# Side-chain substitutions in a minibinder against SigD

The starting design is a 69-residue minibinder with two helices, modeled against the bacterial ECF RNA polymerase sigma factor SigD.

Target sequence: MKDRDEEWRGLMRAGLAGDEAAYRQLLSALAPFLRQIARSGLARAGRPVAEAEDIVQEVLIAIHLKRASWLTTEPFVPWVRAILRHKLIDALRRRGATGSVDIDDLAEVIAAPDGAPEIATRDVVKLAETLPAGQKAVIRAMFVDGHDTAETARALNMSPGAVRVQLHRALGALAGMLRGTI

Starting design: MSKEDFLSILQENFDEAIPNVKELFDELIEEAEKRGDKEKVERLKKKQKKAVKRLKERHKERWGIVLNI

Here is the predicted structure of the unmutated complex.
């Protein structure tokens, strides 16, 4: 929403000028925004979405450390999403999480202005009830049970490749459903 | 902004993160309880506890990072 970027830019400018209350307000408002995007990125990468809370904290720290580098005339949300992209990529590479998923391609989707769809875990599970059984099983294993791809493959007696294919199809279908509700 | 003020903001986010992680599992645990699926309930509770424990450990690590900047 255009008004959100303008509002957050105003808070950031005030915070950089020394208004601690404005800065606190900004970072508090950013947390739920970052959480939803991080959950979507983790799900697409086959990681437990509970890890989003760690990503949010790491992004808040990175915003704080890099705050002087944001130009007050540039859009704020794209700058924040770029930081989130970098932290998500770093986390996925450290964990070795995604042999079949191109992390760089996923990160580019997340950083783009239209971004990956925001997905709450509860909404994903509810919507997944309409998916074919294989896709539903994979979504539940990863979102509810917190399994990575290898754990999901073992739990469902599938190859890791088959898990990745089913997850890709499921996330595509869920993203389509979420865009259709707007 | 002082380091202490930023740490306060980070702590507030962490305090909210705990219930957020618990909520990811709560609805599904309740559904499994209603169906009598005791194995799934136990598995979900164990995963919830592990996720909360990991979040607490990493928060301590992040405090250390911020304190040393």
């Amino acid at each position: 929403m255009k008004d959100r970027d303008e509002e957050w830019r105003g808070l950031m400018r005030a915070g950089l000028a020394g208004d601690e209350a404005a800065y606190r307000q900004l970072l508090s408002a950013l947390a739920p925004f970052l959480r939803q995007i991080a959950r979507s990125g983790l799900a697409r990468a086959g990681r437990p979405v509970a890890e989003a809370e760690d990503i949010v904290q790491e992004v808040l720290i990175a915003i704080h450390l890099k705050r002087a580098s944001w130009l007050t005339t540039e859009p704020f949300v794209p700058w924040v999403r770029a930081i989130l992209r970098h932290k998500l990529i770093d986390a996925l590479r450290r964990r070795g999480a995604t042999g079949s998923v191109d992390i760089d391609d996923l990160a580019e989707v997340i950083a783009a202005p239209d971004g990956a769809p925001e997905i709450a875990t509860r909404d994903v599970v509810k919507l997944a009830e309409t998916l074919p059984a294989g896709q539903k099983a994979v979504i539940r294993a990863m979102f509810v049970d917190g399994h990575d791809t290898a754990e999901t493959a073992r739990a469902l007696n599938m190859s890791p490749g088959a898990v990745r294919v089913q997850l890709h199809r499921a996330l595509g279908a869920l993203a389509g459903m979420l865009r259709g509700t707007i | 902004m002082s380091k202490e003020d930023f740490l306060s903001i980070l702590q507030e986010n962490f305090d909210e993160a705990i219930p957020n992680v618990k909520e990811l599992f709560d609805e599904l645990i309740e559904e499994a309880e209603k169906r009598g699926d005791k194995e799934k309930v136990e598995r979900l509770k164990k995963k919830q506890k592990k996720a909360v424990k990991r979040l607490k450990e990493r928060h301590k690590e992040r405090w250390g990072i911020v304190l040393n900047i």

Every structure here is computed, and every effect on binding is a prediction rather than a measurement. Residues of SigD are always identified as the target's, and all others belong to the binder.

Near the binder's amino terminus, Met1 rests against target Glu20 and Tyr23, and Phe6 lies among target Leu27, Leu60, Ile61 and His64. Asp5 sits near the like-charged target Glu20, while Glu12 forms a salt bridge with target Arg24. Farther along the first helix, Ala17 and Val21 meet target Glu53, Leu24 meets target Arg39, Val49 and Ala50, and Phe25 and Leu28 reach target Val144. The second helix runs back past target Glu53, Asp54 and Ile61. Both helices hydrogen-bond to target Gln57, through His59, Arg62 and the backbone of Leu10.

Each variant is made from the incumbent, the best design so far, and is compared with it. Substitutions carry forward only when a variant becomes the incumbent.

(1) The predicted outcome of K40F+L44F for engagement of the target is essentially no change. Both positions lie in the second helix. Residue 40 makes no consistent contact as lysine or phenylalanine, while Phe44 settles against target Val144 where Leu44 only grazes target Asp145. The binder also shifts on the target, and the added nonpolar contact brings no net advantage.

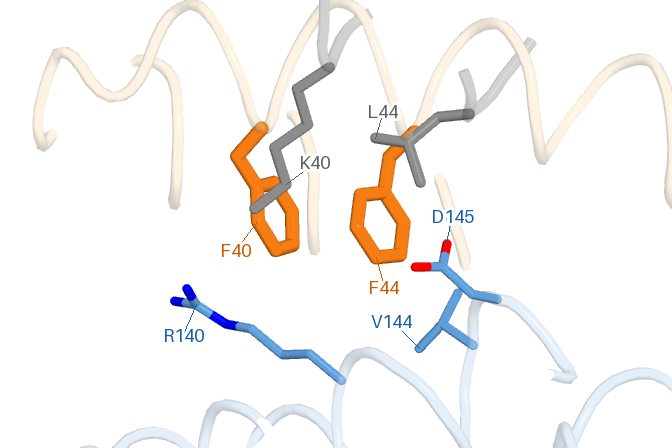
K40F+L44F near target Arg140, Val144 and Asp145, with old side chains in gray, new ones in orange and target residues in blue. Here and below, any dashes link polar atoms that lie close in one sampled model; a bond that most other predictions lack is treated as absent in the text.

(2) Variant D5E gives a gain in predicted affinity. Glu5, early in the first helix, remains near the negative charge of target Glu20, but now lies against that residue and forms a salt bridge with target Arg24. The extra methylene group probably gives the carboxylate the reach that aspartate lacks. Met1 also gains contact with target His64. This variant becomes the incumbent.

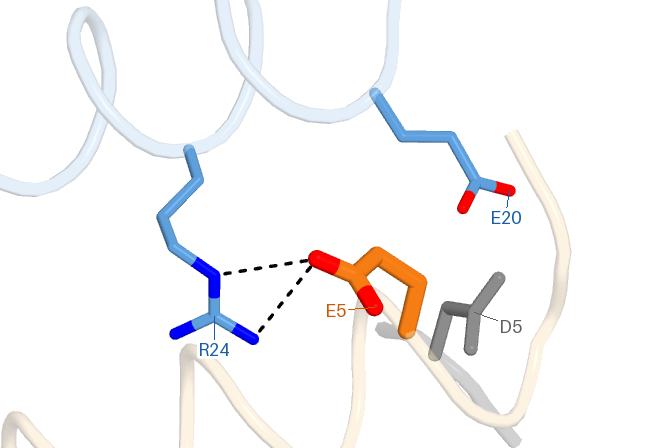
D5E with target Glu20 and Arg24.

(3) Against this target, E12L is predicted to be strongly unfavorable. The salt bridge from Glu12 to target Arg24 disappears, and leucine merely brushes target Arg24 and Ser28. His59 also loses its hydrogen bond to target Gln57. This first-helix position appears to contribute through charge, with little for a hydrophobic replacement to bury itself against.

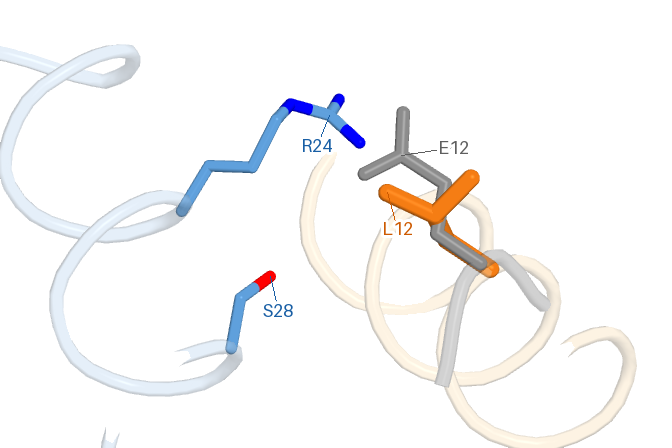
E12L with target Arg24 and Ser28.

(4) When E27D is modeled, the stability of the complex is about the same. Asp27, late in the first helix, keeps the glutamate's packing and salt bridge with target Arg122 but loses the hydrogen bond to that residue's backbone. Elsewhere, Arg58 gains a salt bridge with target Glu58, so the changes may offset each other.

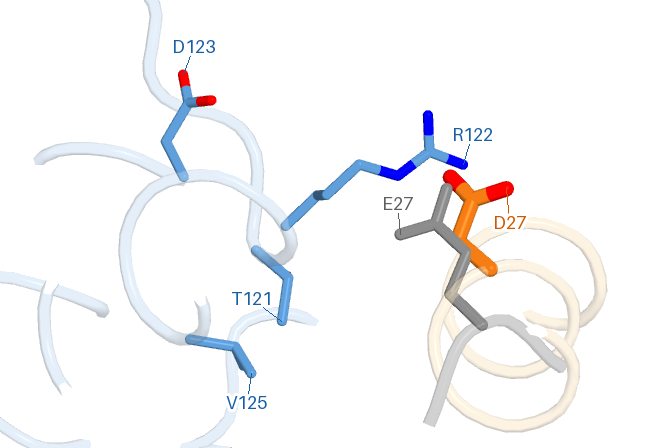
E27D with target Thr121, Arg122, Asp123 and Val125.

(5) With L55F+L67K present, the binder's hold on the target is expected to tighten. Both substitutions are in the second helix. Leu55 touches target Glu53, whereas the broader Phe55 covers target Asp54 as well. Residue 67 has no lasting contact in either form. Lys47 gains a salt bridge with target Glu151, and Leu24 leaves target Thr121. The ring's wider coverage is a plausible cause, although the pair does not isolate it. Both substitutions join D5E in the new incumbent.

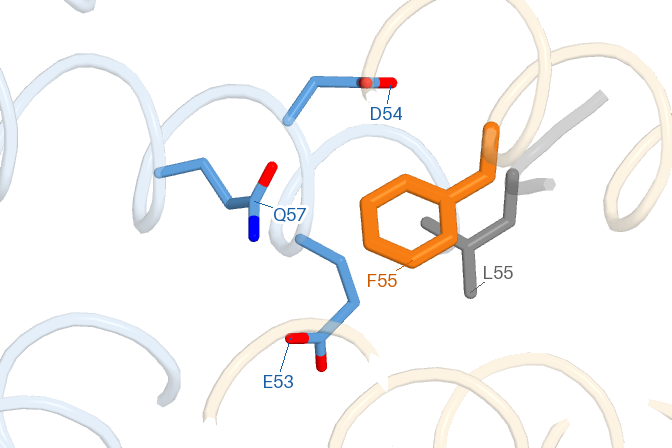
L55F with target Glu53, Asp54 and Gln57.

(6) The computed effect of E23K+I69A on binding is neutral. Position 23 in the first helix makes no stable contact with either charge. At the carboxyl terminus, alanine gives up most of the contact that Ile69 makes with target Leu65, which suggests that this peripheral packing contributes little.

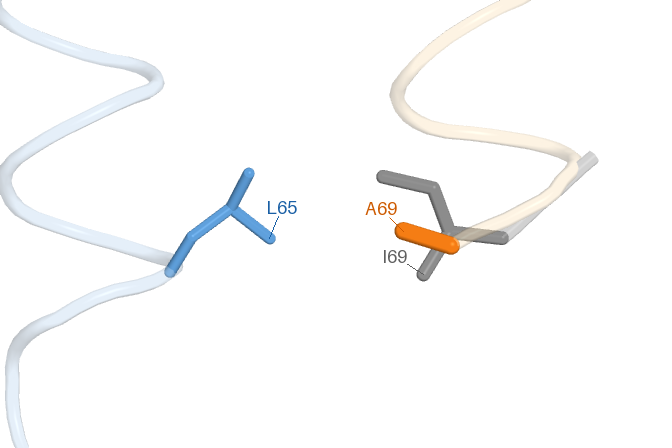
I69A with target Leu65.

(7) For R58F, the predicted outcome is a loss of engagement. Arg58, in the second helix, forms a salt bridge with target Asp54 despite lying near target Arg95. Phenylalanine removes that repulsion and lies against target Asp54 and Glu58, but cannot pair with their charges. Arg62 also parts from target Asp54, and the Leu10 backbone loses its bond to target Gln57. New salt bridges from Arg54 to target Asp54 and from Glu27 to target Arg122 apparently fail to compensate.

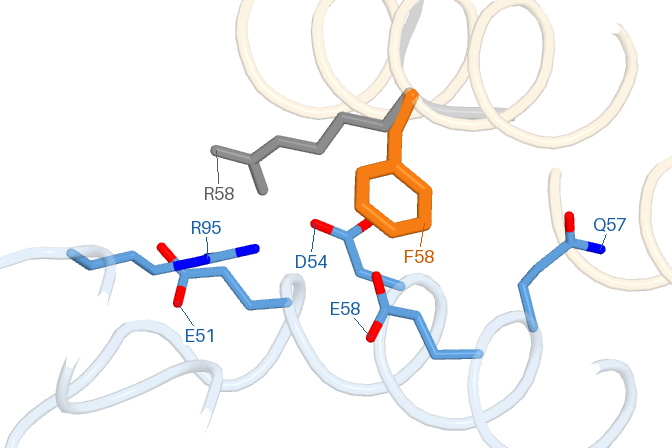
R58F with target Glu51, Asp54, Gln57, Glu58 and Arg95.

(8) Variant F25G+A51P lowers predicted affinity. In the incumbent, Phe25 has no persistent target contact and Ala51 only skims target Ala50. Neither replacement engages the target. Leu24, however, loses its packing on target Val49 and Ala50, while Asn20 gains a hydrogen bond to target Glu53. Glycine and proline both tend to destabilize helices, so the cost may arise indirectly through the fold.

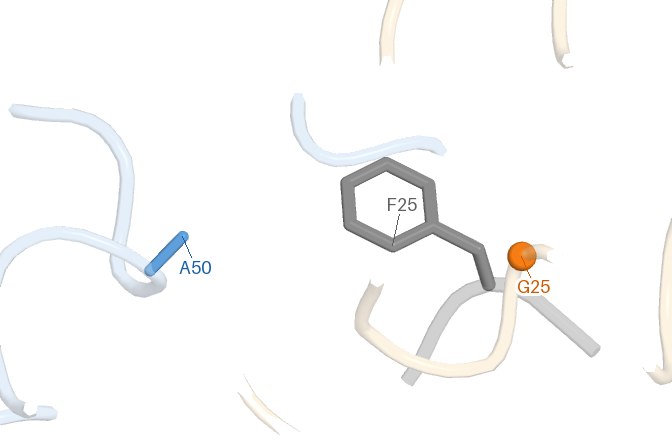
F25G with target Ala50.

(9) Against the modeled target, F6V+S8E is strongly unfavorable. Val6 retains target His64 but loses the phenylalanine's contacts with target Leu27, Leu60 and Ile61. Nearby in the first helix, Glu8 trades the serine's hydrogen bond to target Arg24 for proximity to the like-charged target Glu20. Glu5 loses its salt bridge, and Leu10 moves off target Gln57. An underfilled hydrophobic patch is a likely cause, though either substitution may contribute.

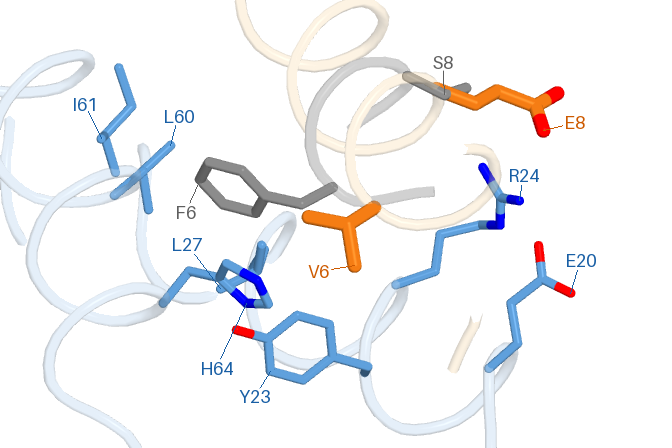
F6V+S8E with target Glu20, Tyr23, Arg24, Leu27, Leu60, Ile61 and His64.

(10) When L10F+F55W is modeled, the complex is greatly destabilized. Phe10 still touches target Gln57 and Ile61 but lacks the leucine's backbone hydrogen bond. Trp55 keeps target Glu53 and exchanges target Asp54 for target Gln57, and Asn13 separates from target Leu60. Larger rings on both helices may crowd the area around the glutamine, but their effects cannot be separated.

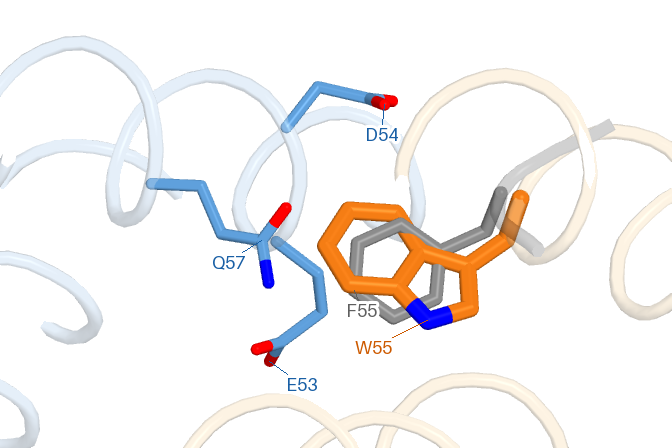
F55W with target Glu53, Asp54 and Gln57.

(11) With E12R+R43N in place, the binder's hold is predicted to loosen. Arg12 cannot replace the glutamate's salt bridge to target Arg24, and Asn43, in the second helix, lacks the arginine's hydrogen bond to the backbone of target Asp145. Asn13 and His59 lose their bonds to target Gln57, and Lys47 its bridge to target Glu151. The result agrees with E12L in suggesting that position 12 needs an acid, although R43N may share the cost.

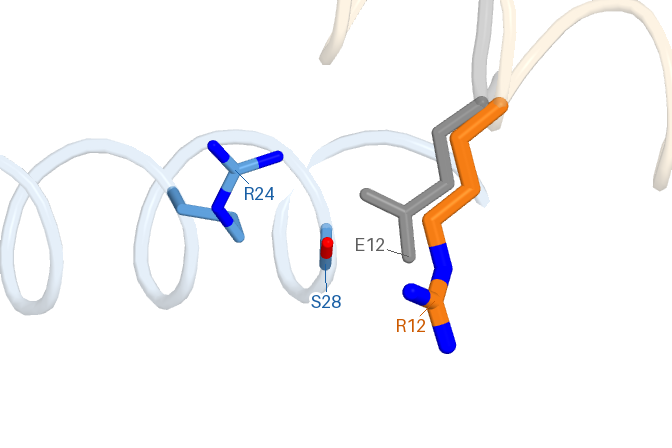
E12R with target Arg24 and Ser28.

(12) The computed effect of M1Y on binding is unfavorable. Tyrosine preserves the terminal methionine's contacts with target Glu20, Tyr23 and His64 and adds a hydrogen bond to target Arg67. These local contacts do not explain the decline, although the distant salt bridge from Lys47 to target Glu151 is lost.

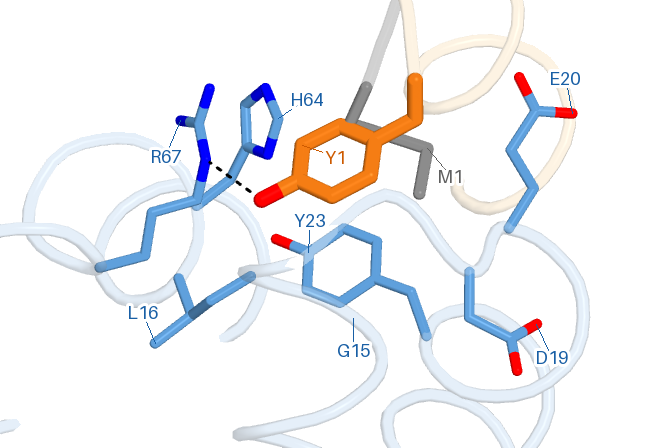
M1Y with target Glu20, Tyr23, His64, Arg67 and neighboring residues.

(13) The predicted outcome of A17T+L28I is a large loss of engagement. Thr17 adds a hydrogen bond to the alanine's contact with target Glu53. Ile28 keeps target Val144 but trades target Phe143 for target Asp145. Val21 loses target Glu53, and both His59 and the Leu10 backbone lose their bonds to target Gln57. Both new side chains are beta-branched and may alter how the first helix sits, outweighing the added hydrogen bond.

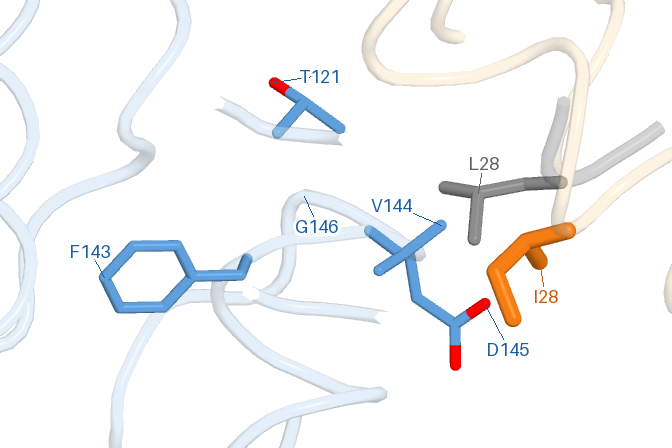
L28I with target Thr121, Phe143, Val144, Asp145 and Gly146.

(14) Variant M1K leaves predicted affinity roughly at parity. Lysine replaces the methionine's packing with a salt bridge to target Glu20. Ser2 gains a hydrogen bond to target Arg67, while Arg58 loses its bridge to target Asp54. At this terminus, polar contacts seem able to stand in for nonpolar ones.

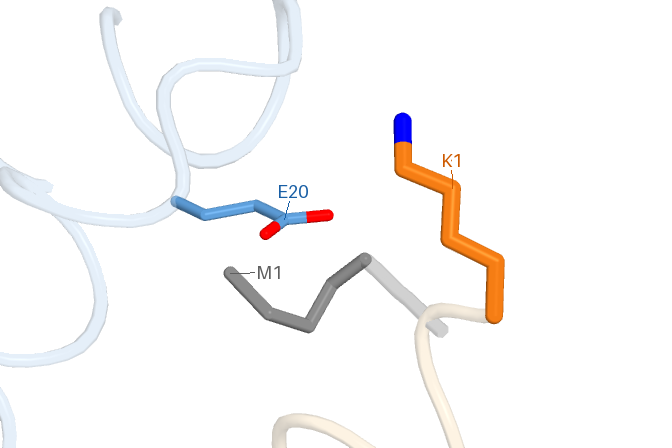
M1K with target Glu20, the old binder superimposed on the new pose.

(15) Against this target, M1L+V66W is computed to be highly unfavorable. Leu1 keeps target Glu20 and Tyr23 but loses target His64. Trp66, late in the second helix, extends the valine's contact with target Ile61 to target His64 and Leu65. Meanwhile, Leu10 and His59 lose their hydrogen bonds to target Gln57, and Lys47 loses its salt bridge. The bulky indole may displace the binder, though it is not tested alone.

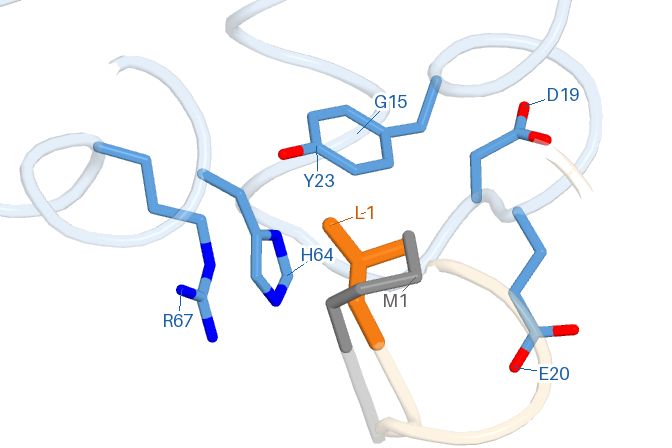
M1L with target Glu20, Tyr23, His64, Arg67 and neighboring residues.

(16) When E27R+L44F is modeled, the complex is about as stable as the incumbent's. Arg27 gives up the glutamate's hydrogen bonds to the backbone of target Thr121 and Arg122, keeping only a glancing contact. Phe44 lies against target Asp145, which Leu44 scarcely reaches. Either these contacts matter little or the changes cancel.

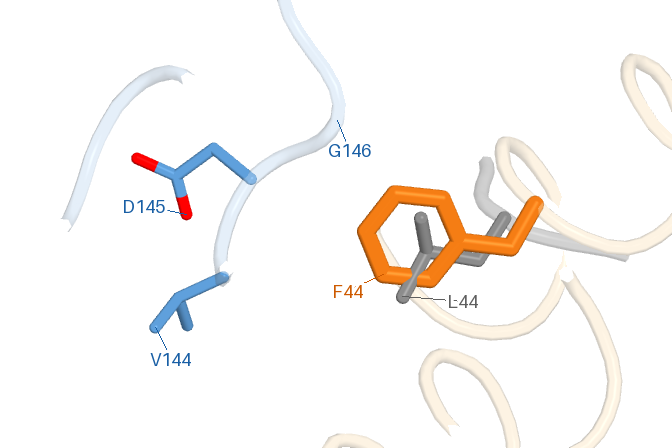
L44F with target Val144, Asp145 and Gly146.

(17) With S8E+F55L present, the hold on the target is expected to loosen. Glu8 here converts the serine's hydrogen bond with target Arg24 into a salt bridge, while Leu55 retains target Glu53 but loses target Asp54. Lys47 and Arg58 lose their salt bridges and His59 its hydrogen bond, although Glu27 and Arg43 gain bridges to target Arg122 and Asp145, respectively. The result fits a preference for Phe55, but a cost from S8E cannot be excluded.

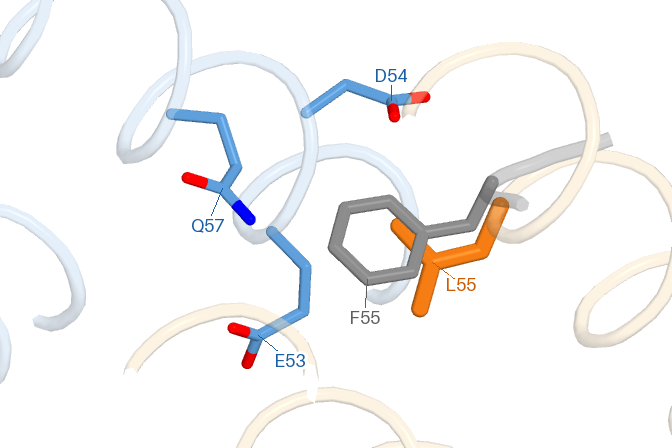
F55L with target Glu53, Asp54 and Gln57.

(18) E27D is evaluated again, now in the incumbent carrying L55F+L67K, and the prediction is neutral. Asp27 forms a salt bridge with target Arg122 in place of the glutamate's hydrogen bonds to the backbone of target Thr121 and Arg122. The position appears to tolerate either arrangement.

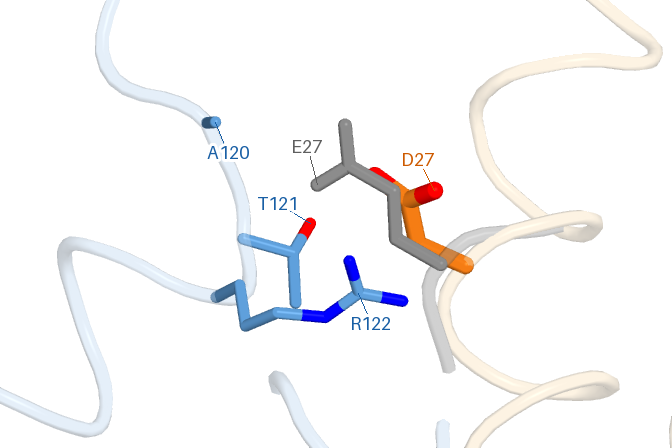
E27D with target Ala120, Thr121 and Arg122.

The best design overall is variant 5, which carries D5E+L55F+L67K. It is predicted to bind far better than the starting design, and its interface is modeled with confidence.

Final design: MSKEEFLSILQENFDEAIPNVKELFDELIEEAEKRGDKEKVERLKKKQKKAVKRFKERHKERWGIVKNI

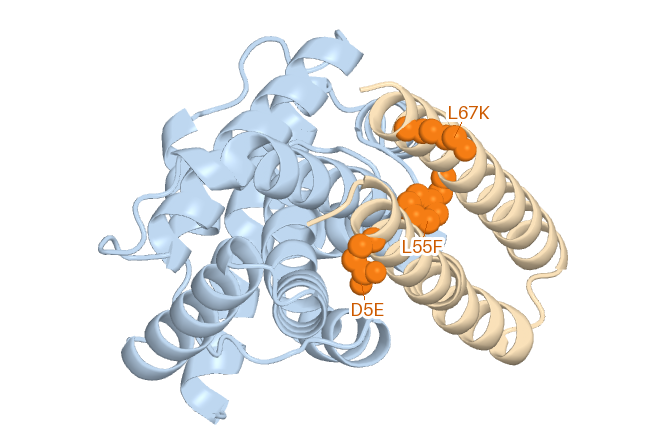
The whole final complex, with the target in pale blue, the binder in pale orange and side chains that differ from the start as orange spheres.

The predictions favor a binder that combines hydrophobic packing with well-placed charges. Position 6 appears to need a large nonpolar side chain such as phenylalanine against target Leu27, Leu60, Ile61 and His64. Glutamates at positions 5 and 12 suit target Arg24, and arginines at 58 and 62 suit the acidic surface around target Asp54 and Glu58. Single substitutions support the choices at 5, 12 and 58. Phenylalanine at 55, over target Glu53 and Asp54, and leucine at 28, against target Phe143 and Val144, are also favored, though as with position 6 the evidence comes from paired substitutions.

The models also favor keeping the hydrogen bonds from His59 and the Leu10 backbone to target Gln57, and the salt bridge from Lys47 to target Glu151. Every variant that loses any of these fares worse, even when it adds contacts elsewhere. Positions 23, 27, 40, 44 and 69 appear tolerant, and position 1 accepts methionine or lysine more readily than tyrosine. The predictions argue against removing the acid at 12 or placing an aromatic ring at 58. More tentatively, they argue against shrinking residue 6, glutamate at 8, extra bulk at 10, 55 and 66, beta-branching at 17 and 28, and glycine or proline in the middle of a helix.